User: The target is a polar amino acid transport system substrate-binding protein from the Telluria group.

Target sequence: MGKLLLALLLGCVAAGCRAEQVTMYLMAVPPLTLNDPERKGVAGDIALEALRRAGYDVRLEVVPSNRALAIVAHPSARNLLIIPLARVAPRENRYTWIAPLAKVNRAFFSLKKSVRTFGEARASFHAIGVSRGTAGLHILREEGFSGDQIRELNQAQTPPKMLLQHRIDAWYGPLAEGKELLLSAEAAAKTFVSPPLGPTYNYLACSLSCQPQMAARLAEALAQMEMDGSARSIREKYGWIDN

Starting binder: MFNNFDEVYEEFGSEMREALIDVFDEKGLFEDDDNFDFDEDGTLTFNIDEEDLEELIAEAKKRIQ

Here is the predicted structure of the unmutated complex.
């Protein structure tokens, strides 16, 4: 009797020790998230470590951003994680927001003049470029820029091209992206950069239907990673020094 | 005319929405940000010519029949 009961307990322990599986959609948004076998970006690596600490087995789905957004916003979606998701007012009631992964600063970049506020930009620039499908468009609308001032740029209408061709007076976008594209050695002396204006926070988020225990465990794991320095160590590995 | 995947789901249900996502995926449409916009409510909307979108929807319908 004791040997049979012990064997059953060992079998149950072995079978019952499987970690709960969760699906996480990774949108490739360099440098926050990367489609790389070993490195998932600063936000990707932080989120994956939080999932490991919370005891989850992750099925990682690396897909185009528009595909991830279409799937996770599905009315029947349940317990689907997504990174990195910019938290902006139109999205507030469409997702479960677990925890911030990164702050993304934005700025105006111009070859014509420096501005320090949205008010100055609104008064100074007649044509402001913003990349299609980004939070920047929503921010400009919320800050009272007219439709006549806003130029949504497609993929061929790159910020350097549009500024140099004088098709826009300024570009409004992520500070890090603008620095990389416009403040390279060749362009740096010509470009005025505003102070950070209109930051967004990119989150670990979940479908609107999301198990509360999972969301709480992940939020706690992320908080612990901040307290024990492991999140800082990951940011240092990626050179993430300006949010 | 459908503006987004939510409207497709509301009209036809989950099988049709899944099929349309598969059609978009196979044609590489998700790779091009110019095919999409966001409306005032934050919903991902199609930025695709109506004639082309109708053909994509028709193809999805064939897959679930």
């Amino acid at each position: 009797m004791g040997k049979l009961l012990l064997a059953l307990l060992l079998g149950c322990v072995a079978a019952g020790c499987r970690a709960e599986q969760v699906t996480m959609y990774l949108m490739a948004v360099p440098p926050l998230t990367l489609n790389d076998p070993e490195r998932k970006g600063v936000a990707g690596d932080i989120a994956l470590e939080a999932l490991r600490r919370a005891g989850y087995d992750v099925r990682l789905e690396v897909v185009p951003s528009n595909r991830a957004l279409a799937i996770v916003a599905h009315p029947s979606a349940r317990n689907l994680l997504i990174i990195p998701l910019a938290r902006v007012a139109p999205r507030e009631n469409r997702y479960t927001w677990i925890a911030p992964l990164a702050k993304v600063n934005r700025a105006f970049f111009s070859l014509k003049k420096s501005v320090r506020t949205f008010g100055e930009a609104r008064a100074s620039f007649h044509a402001i470029g913003v990349s299609r499908g980004t939070a920047g468009l929503h921010i400009l609308r919320e800050e009272g820029f007219s439709g006549d001032q806003i130029r949504e740029l497609n993929q061929a209408q790159t910020p350097p091209k549009m500024l140099l061709q004088h098709r826009i007076d300024a570009w409004y976008g992520p500070l890090a992206e603008g620095k990389e594209l416009l403040l390279s050695a060749e362009a740096a002396a010509k470009t005025f950069v505003s102070p950070p204006l209109g930051p967004t926070y990119n989150y670990l988020a979940c479908s609107l239907s999301c198990q509360p225990q999972m969301a709480a465990r992940l939020a706690e794991a992320l908080a612990q990673m901040e307290m024990d320095g492991s999140a800082r160590s990951i940011r240092e590995k990626y050179g993430w020094i300006d949010n | 005319m459908f503006n987004n995947f939510d409207e497709v789901y509301e009209e036809f249900g989950s099988e049709m929405r899944e099929a349309l996502i598969d059609v978009f995926d196979e044609k590489g449409l998700f790779e091009d940000d110019d095919n999409f916009d966001f409306d005032e409510d934050g919903t991902l909307t199609f930025n695709i010519d109506e004639e082309d979108l109708e053909e994509l929807i028709a193809e999805a319908k064939k897959r679930i029949q």

All structures here are predicted, and every verdict on binding is computed from their interfaces rather than measured.

The first trial is D25M+D33E+D34Y. Binder Asp25 and Asp34 form salt bridges with target Arg67 and Arg132 respectively, and Asp33 hydrogen-bonds to target Asn66. What happens?

Model: The combination is expected to reduce affinity sharply, and the binder can no longer be placed reliably. Removing acids that pair with arginines is a plausible cause, though no single mutation can be blamed.

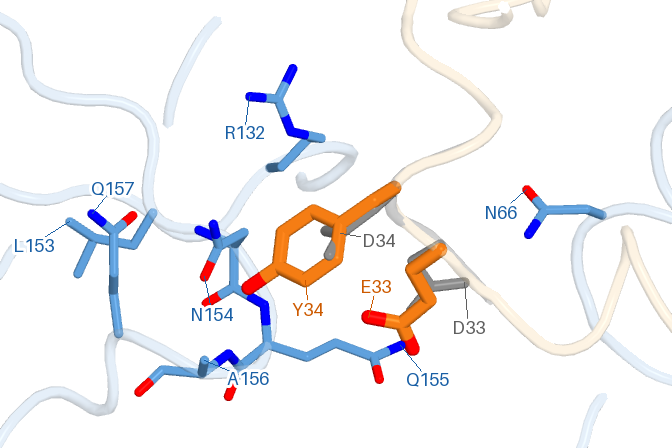
D34Y and D33E overlaid on the earlier pose near Asn66, Arg132 and Asn154, with old side chains gray, new ones orange and target residues blue. In every panel, a dashed line is a polar contact in that particular model; a bond that most other predictions lack is treated as absent in the text.

User: What about F30Y alone? The binder's loop residue Phe30 rests against target Pro64, Asn66 and Arg67.

Model: It is predicted to be very damaging, leaving no dependable binding mode. Tyrosine adds only a hydroxyl, so this patch may prefer a ring without a polar tip.

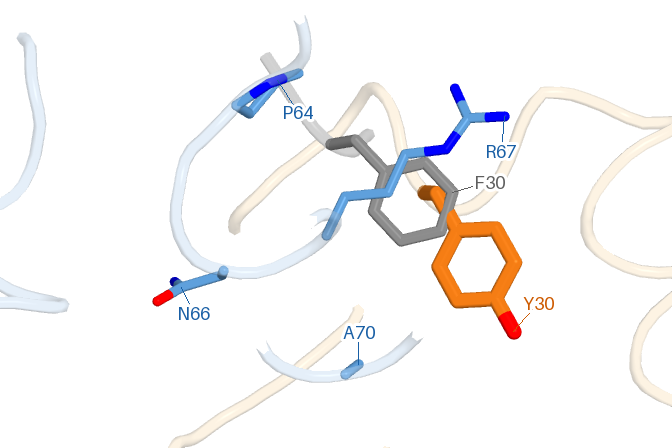
F30Y beside target Pro64, Asn66, Arg67 and Ala70.

User: Next is F24M+F38T. Binder Phe24 has no lasting target contact, while Phe38, on the first strand, lies against target Leu69 and Gly133.

Model: This pair is expected to enhance affinity greatly and becomes the template, the best design so far. Met24 stays off the interface, and Thr38 just grazes target His138. Binder Ser14 gains a hydrogen bond to target His74 and Ile21 meets target Ala70, although some other contacts disappear. Less bulk at 38 may let the binder settle better, but Met24 could also contribute.

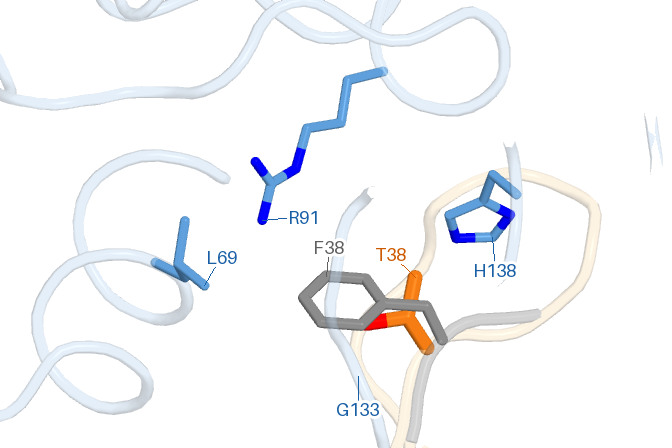
F38T near target Leu69, Arg91, Gly133 and His138.

User: And I21Y+D33Y+D37W? Binder Ile21 touches target Ala70, Asp33 bonds to target Asn66, and Asp37 pairs with target Arg132 while sitting near the like-charged Glu152.

Model: A large loss of affinity is expected, and the docking becomes uncertain. The bulky aromatics may crowd the interface, and Trp37 cannot keep the salt bridge.

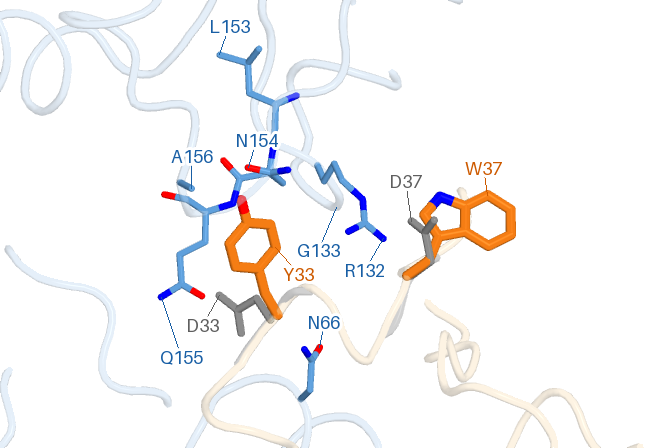
D33Y and D37W overlaid on the earlier pose near target Asn66, Arg132 and Asn154.

User: How does R17Y fare? Arg17, on the binder's second helix, hydrogen-bonds to the backbone of target Ala70 and leans on His74.

Model: It is predicted to be advantageous and joins the template. Tyr17 hydrogen-bonds to the target backbone at Ala70 and His74, and lies against His74 and Pro75. Its flat ring probably suits those cyclic side chains better than a flexible arginine does, while its hydroxyl preserves hydrogen bonding.

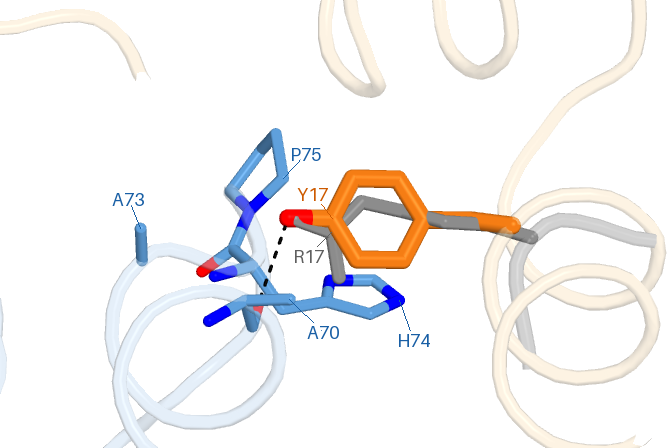
R17Y beside target Ala70, Ala73, His74 and Pro75.

User: Now consider F30Y+N47Y. Binder Phe30 still covers target Pro64, Asn66 and Arg67, and Asn47 only brushes target Arg132.

Model: These mutations are expected to reduce affinity. Tyr30 keeps the same neighbours and Tyr47 settles against Arg132, but binder Asp37 loses its salt bridge to that arginine. Binder Asp22 gains one with target Arg67, apparently without compensating. Tyrosine can therefore fit at 30, though its hydroxyl may still carry a cost.

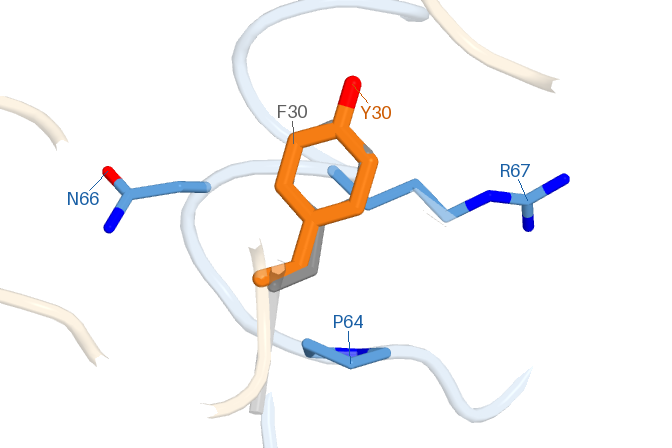
F30Y against target Pro64, Asn66 and Arg67.

User: What of Y9T+Y17R+D25P? Both binder tyrosines contact target His74 and Pro75, and Asp25 pairs with target Arg67.

Model: The set is predicted to be severely damaging, with no trustworthy placement. It removes both rings and the salt bridge, and proline may distort the second helix. Earlier designs dock with Arg17, so that reversal is unlikely to explain everything.

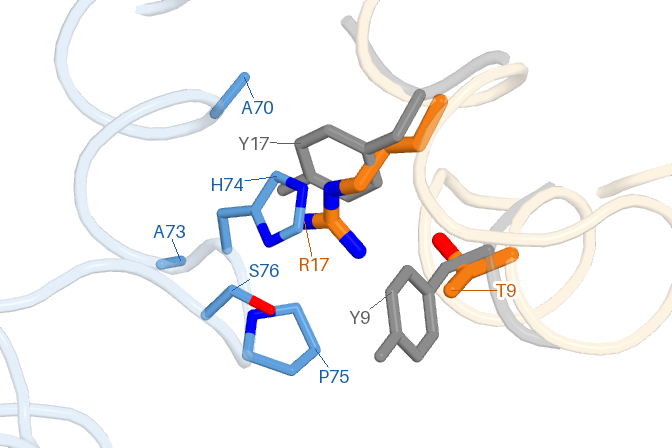
Y17R and Y9T near target Ala70, His74, Pro75 and Ser76.

User: Does E15D matter? Binder Glu15, in the second helix, makes no consistent target contact.

Model: It is predicted to be tolerated, with essentially no change, so the template stands. Asp15 keeps the charge and likewise stays clear of the target.

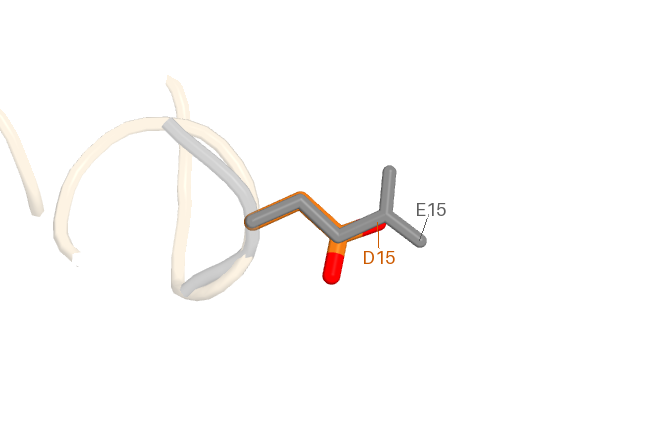
E15D, with no target residue close enough to draw.

User: And F5E? Phe5, on the binder's first helix, sits against target Ala70.

Model: Affinity is expected to drop steeply, and no credible complex emerges. A charged carboxylate is probably a poor partner for alanine's methyl group, and losing the ring may also loosen the binder's own core.

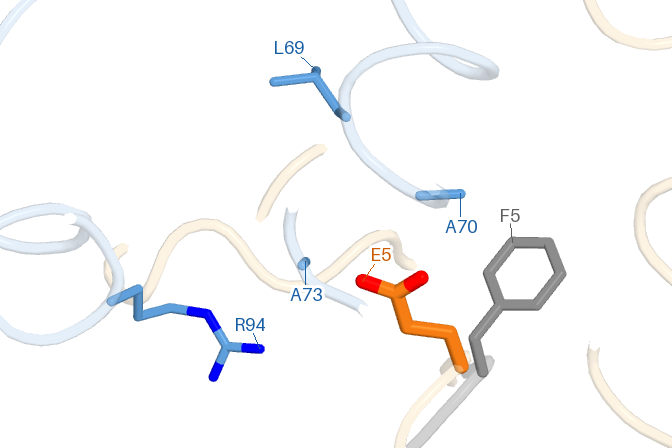
F5E overlaid on the earlier pose near target Leu69, Ala70, Ala73 and Arg94.

User: Next comes Y17Q+F30Y. Binder Tyr17 engages target Ala70, His74 and Pro75, while Phe30 meets target Pro64, Asn66 and Arg67.

Model: The pair is predicted to be highly damaging, and the binding mode is unresolved. Glutamine lacks the ring that seems useful at 17, but F30Y does similar harm alone in an earlier design, so glutamine's share is unclear.

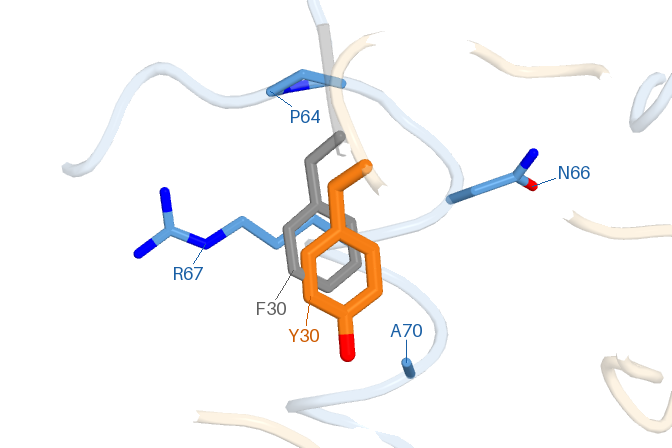
F30Y near target Pro64, Asn66, Arg67 and Ala70.

User: What does D34N do? In this template, the binder's loop residue Asp34 lies against target Asn154 and Gln155.

Model: Predicted affinity is about the same, and the mutation is not kept. Asn34 lightly touches target Arg132 and Asn154, while binder Asp33 shifts its hydrogen bond from target Asn66 to Gln155. A charge at 34 seems dispensable here.

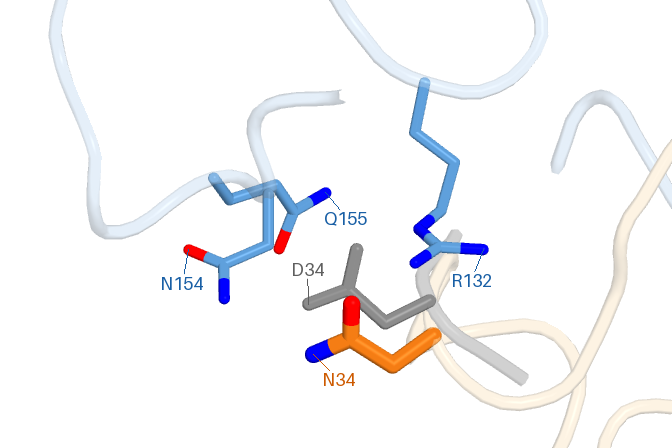
D34N beside target Arg132, Asn154 and Gln155.

User: How about E7D+Y17L+E40D? Binder Glu7 has no regular target partner, Tyr17 bonds to the target backbone beside Pro75, and Glu40 skims target Pro90.

Model: Together they are expected to reduce affinity substantially. Asp7 remains off the interface, and Asp40 gains a salt bridge with target Arg141. Leu17, however, keeps only a contact with target His74, and binder Glu18 loses its hydrogen bond to that histidine. The loss of tyrosine's ring and hydroxyl is the likeliest cause, though it is not isolated.

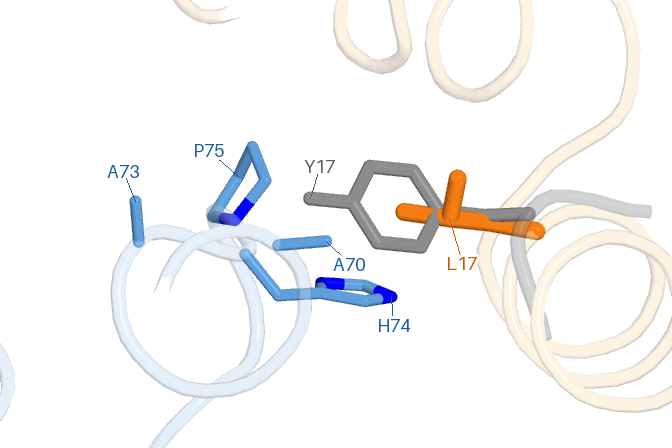
Y17L near target Ala70, Ala73, His74 and Pro75.

User: Then there is D6E+D39E+E40K. Binder Asp6 forms a salt bridge with target Arg94, Asp39 grazes target Pro90 and His138, and Glu40 grazes Pro90.

Model: This combination is expected to enhance affinity, and all its mutations enter the template. Glu6 keeps the salt bridge, Glu39 hydrogen-bonds through its backbone to target Arg141, and Lys40 lies along that arginine. Binder Ser14 and Asp34 gain hydrogen bonds to target Ser76 and Asn154 respectively, while Asp33 lets go of target Asn66. Lysine and arginine share a charge, so the benefit may come from a better-seated strand and loop.

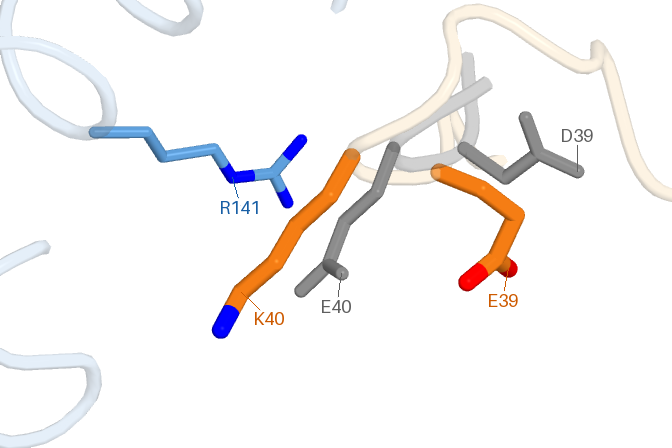
E40K and D39E beside target Arg141.

User: What about D33Q? Binder Asp33 now makes a backbone hydrogen bond to target Arg132 and touches Gln155.

Model: It is predicted to be tolerated but brings no gain, so Asp33 stays. Gln33 keeps that bond, contacts target Arg132 and Asn154, and hydrogen-bonds to the backbone of Gln155. The retained bond uses the binder's main chain, which may explain why the side chain can vary.

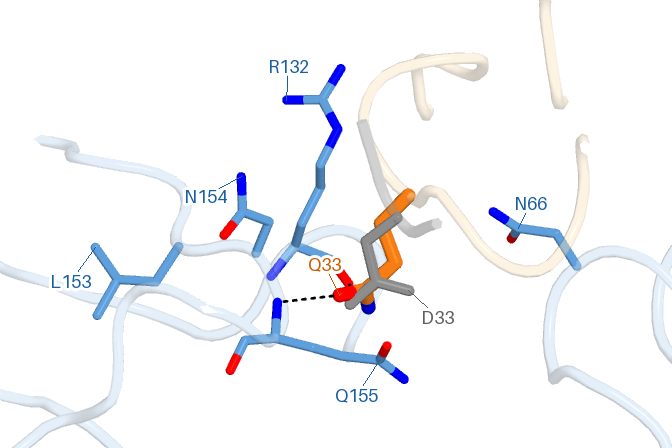
D33Q near target Asn66, Arg132, Asn154 and Gln155.

User: And Y9D+K40Y+D41N? Binder Tyr9 rests on target His74 and Pro75, Lys40 touches target Arg141, and Asp41 holds target Arg94 by a salt bridge and a backbone hydrogen bond.

Model: The prediction is strongly damaging, with no convincing docked arrangement. Losing the ring at 9 or the charge at 41 could each matter, and their effects cannot be separated from that of Tyr40.

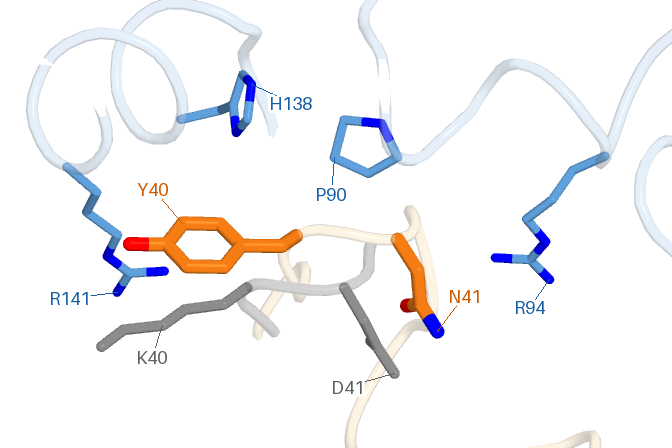
K40Y and D41N near target Pro90, Arg94, His138 and Arg141.

User: How does Y9H+F36Y+L44Q turn out? Binder Tyr9 contacts target His74 and Pro75. Phe36 and Leu44, on the binder's strands, touch target Asn66, and Phe36 also makes a backbone hydrogen bond to target Arg132.

Model: It is expected to reduce affinity by a wide margin. His9 keeps only Pro75, and Tyr36 stays on Asn66 but loses the backbone bond. Gln44 hydrogen-bonds to Asn66 and touches target Leu69, while the bonds to target Ser76 and Asn154 vanish. These positions may be better served by less polar side chains.

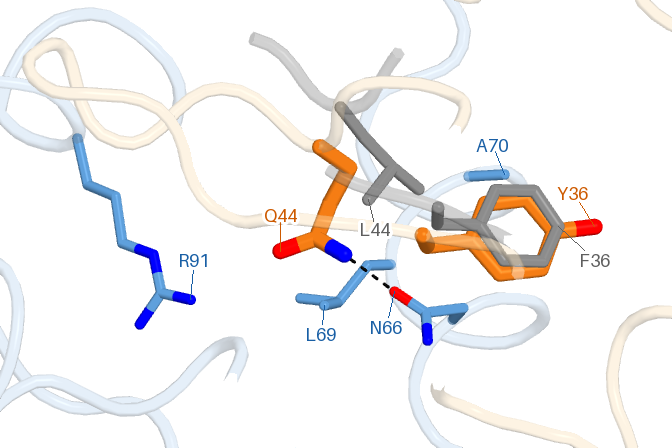
L44Q and F36Y near target Asn66, Leu69, Ala70 and Arg91.

User: What happens with T38W+N47W? Binder Thr38 makes a backbone hydrogen bond to target Arg141, and Asn47 has no persistent target contact.

Model: The pair is predicted to be damaging. Trp38 reaches target Val88, Arg91 and Gly133 but gives up the Arg141 bond, and Trp47 just brushes target Arg132. Binder Phe36 loses its backbone bond to Arg132 too. As with the original phenylalanine, bulk at 38 may displace the strand, although Trp47 could share the blame.

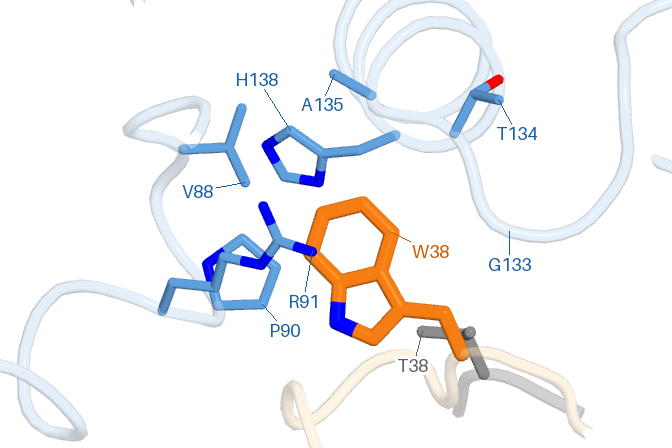
T38W among target Val88, Pro90, Arg91, Gly133 and His138.

User: And E6N+L44N? Binder Glu6 pairs with target Arg94, and Leu44 touches target Asn66.

Model: Lower affinity is expected, so the template is unchanged. Asn44 hydrogen-bonds to Asn66 and to the target backbone at Asn66 and Ala70. Asn6, though, hardly reaches Arg94, and binder Asp37 and Lys40 lose their contacts with target Arg132 and Arg141 respectively. The lost salt bridges probably outweigh the new hydrogen bonds.

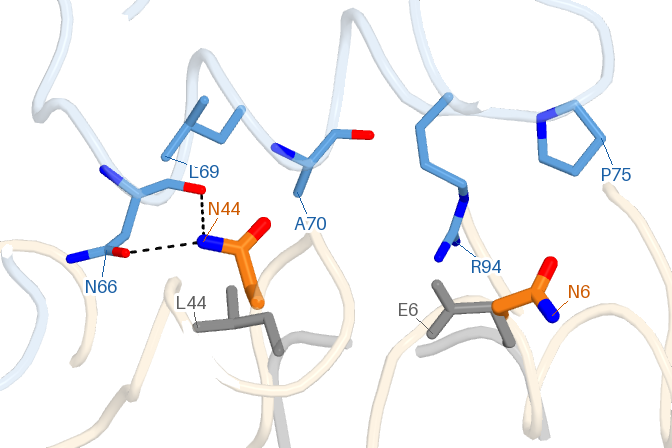
L44N and E6N near target Asn66, Leu69, Ala70 and Arg94.

User: Which design is best overall, and what does this target want from a binder?

Model: The best carries D6E+R17Y+F24M+F38T+D39E+E40K. Its interface is confidently modelled, and its affinity is expected to be much higher than the starting binder's.

Final sequence: MFNNFEEVYEEFGSEMYEALIDVMDEKGLFEDDDNFDTEKDGTLTFNIDEEDLEELIAEAKKRIQ

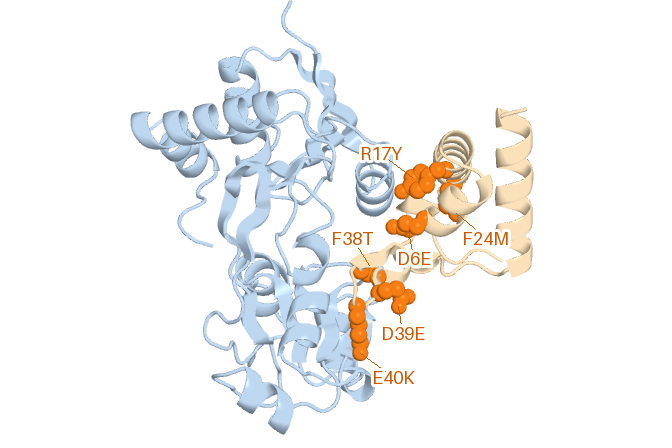
The whole final complex, with the target pale blue, the binder pale orange and side chains differing from the start as orange spheres.

The predictions favor nonpolar and aromatic contacts along the target stretch from Pro64 to Pro75. Binder Phe5 and Ile21 meet Ala70, Phe30 covers Pro64, Asn66 and Arg67, and Phe36 and Leu44 flank Asn66. Tyr9 and Tyr17 lie against His74 and Pro75, with Tyr17 also bonding to the target backbone. Single mutations support Phe5, Tyr17 and Phe30 most directly.

They also favor acids facing the target's arginines: binder Glu6 and Asp41 at Arg94, Asp25 at Arg67, and Asp37 at Arg132. A small residue at binder position 38 appears to suit the strand's approach to target Arg141, though this evidence, like that for the acids, comes from combined mutations. Binder positions 15, 33 and 34 accept modest polar substitutions.

The predictions argue against a charge at binder position 5, a hydroxyl on the ring at 30 and giving up tyrosine at 17. More tentatively, they discourage replacing Tyr9, putting a large ring at 38, making 44 polar, or trading the salt bridges for extra hydrogen bonds.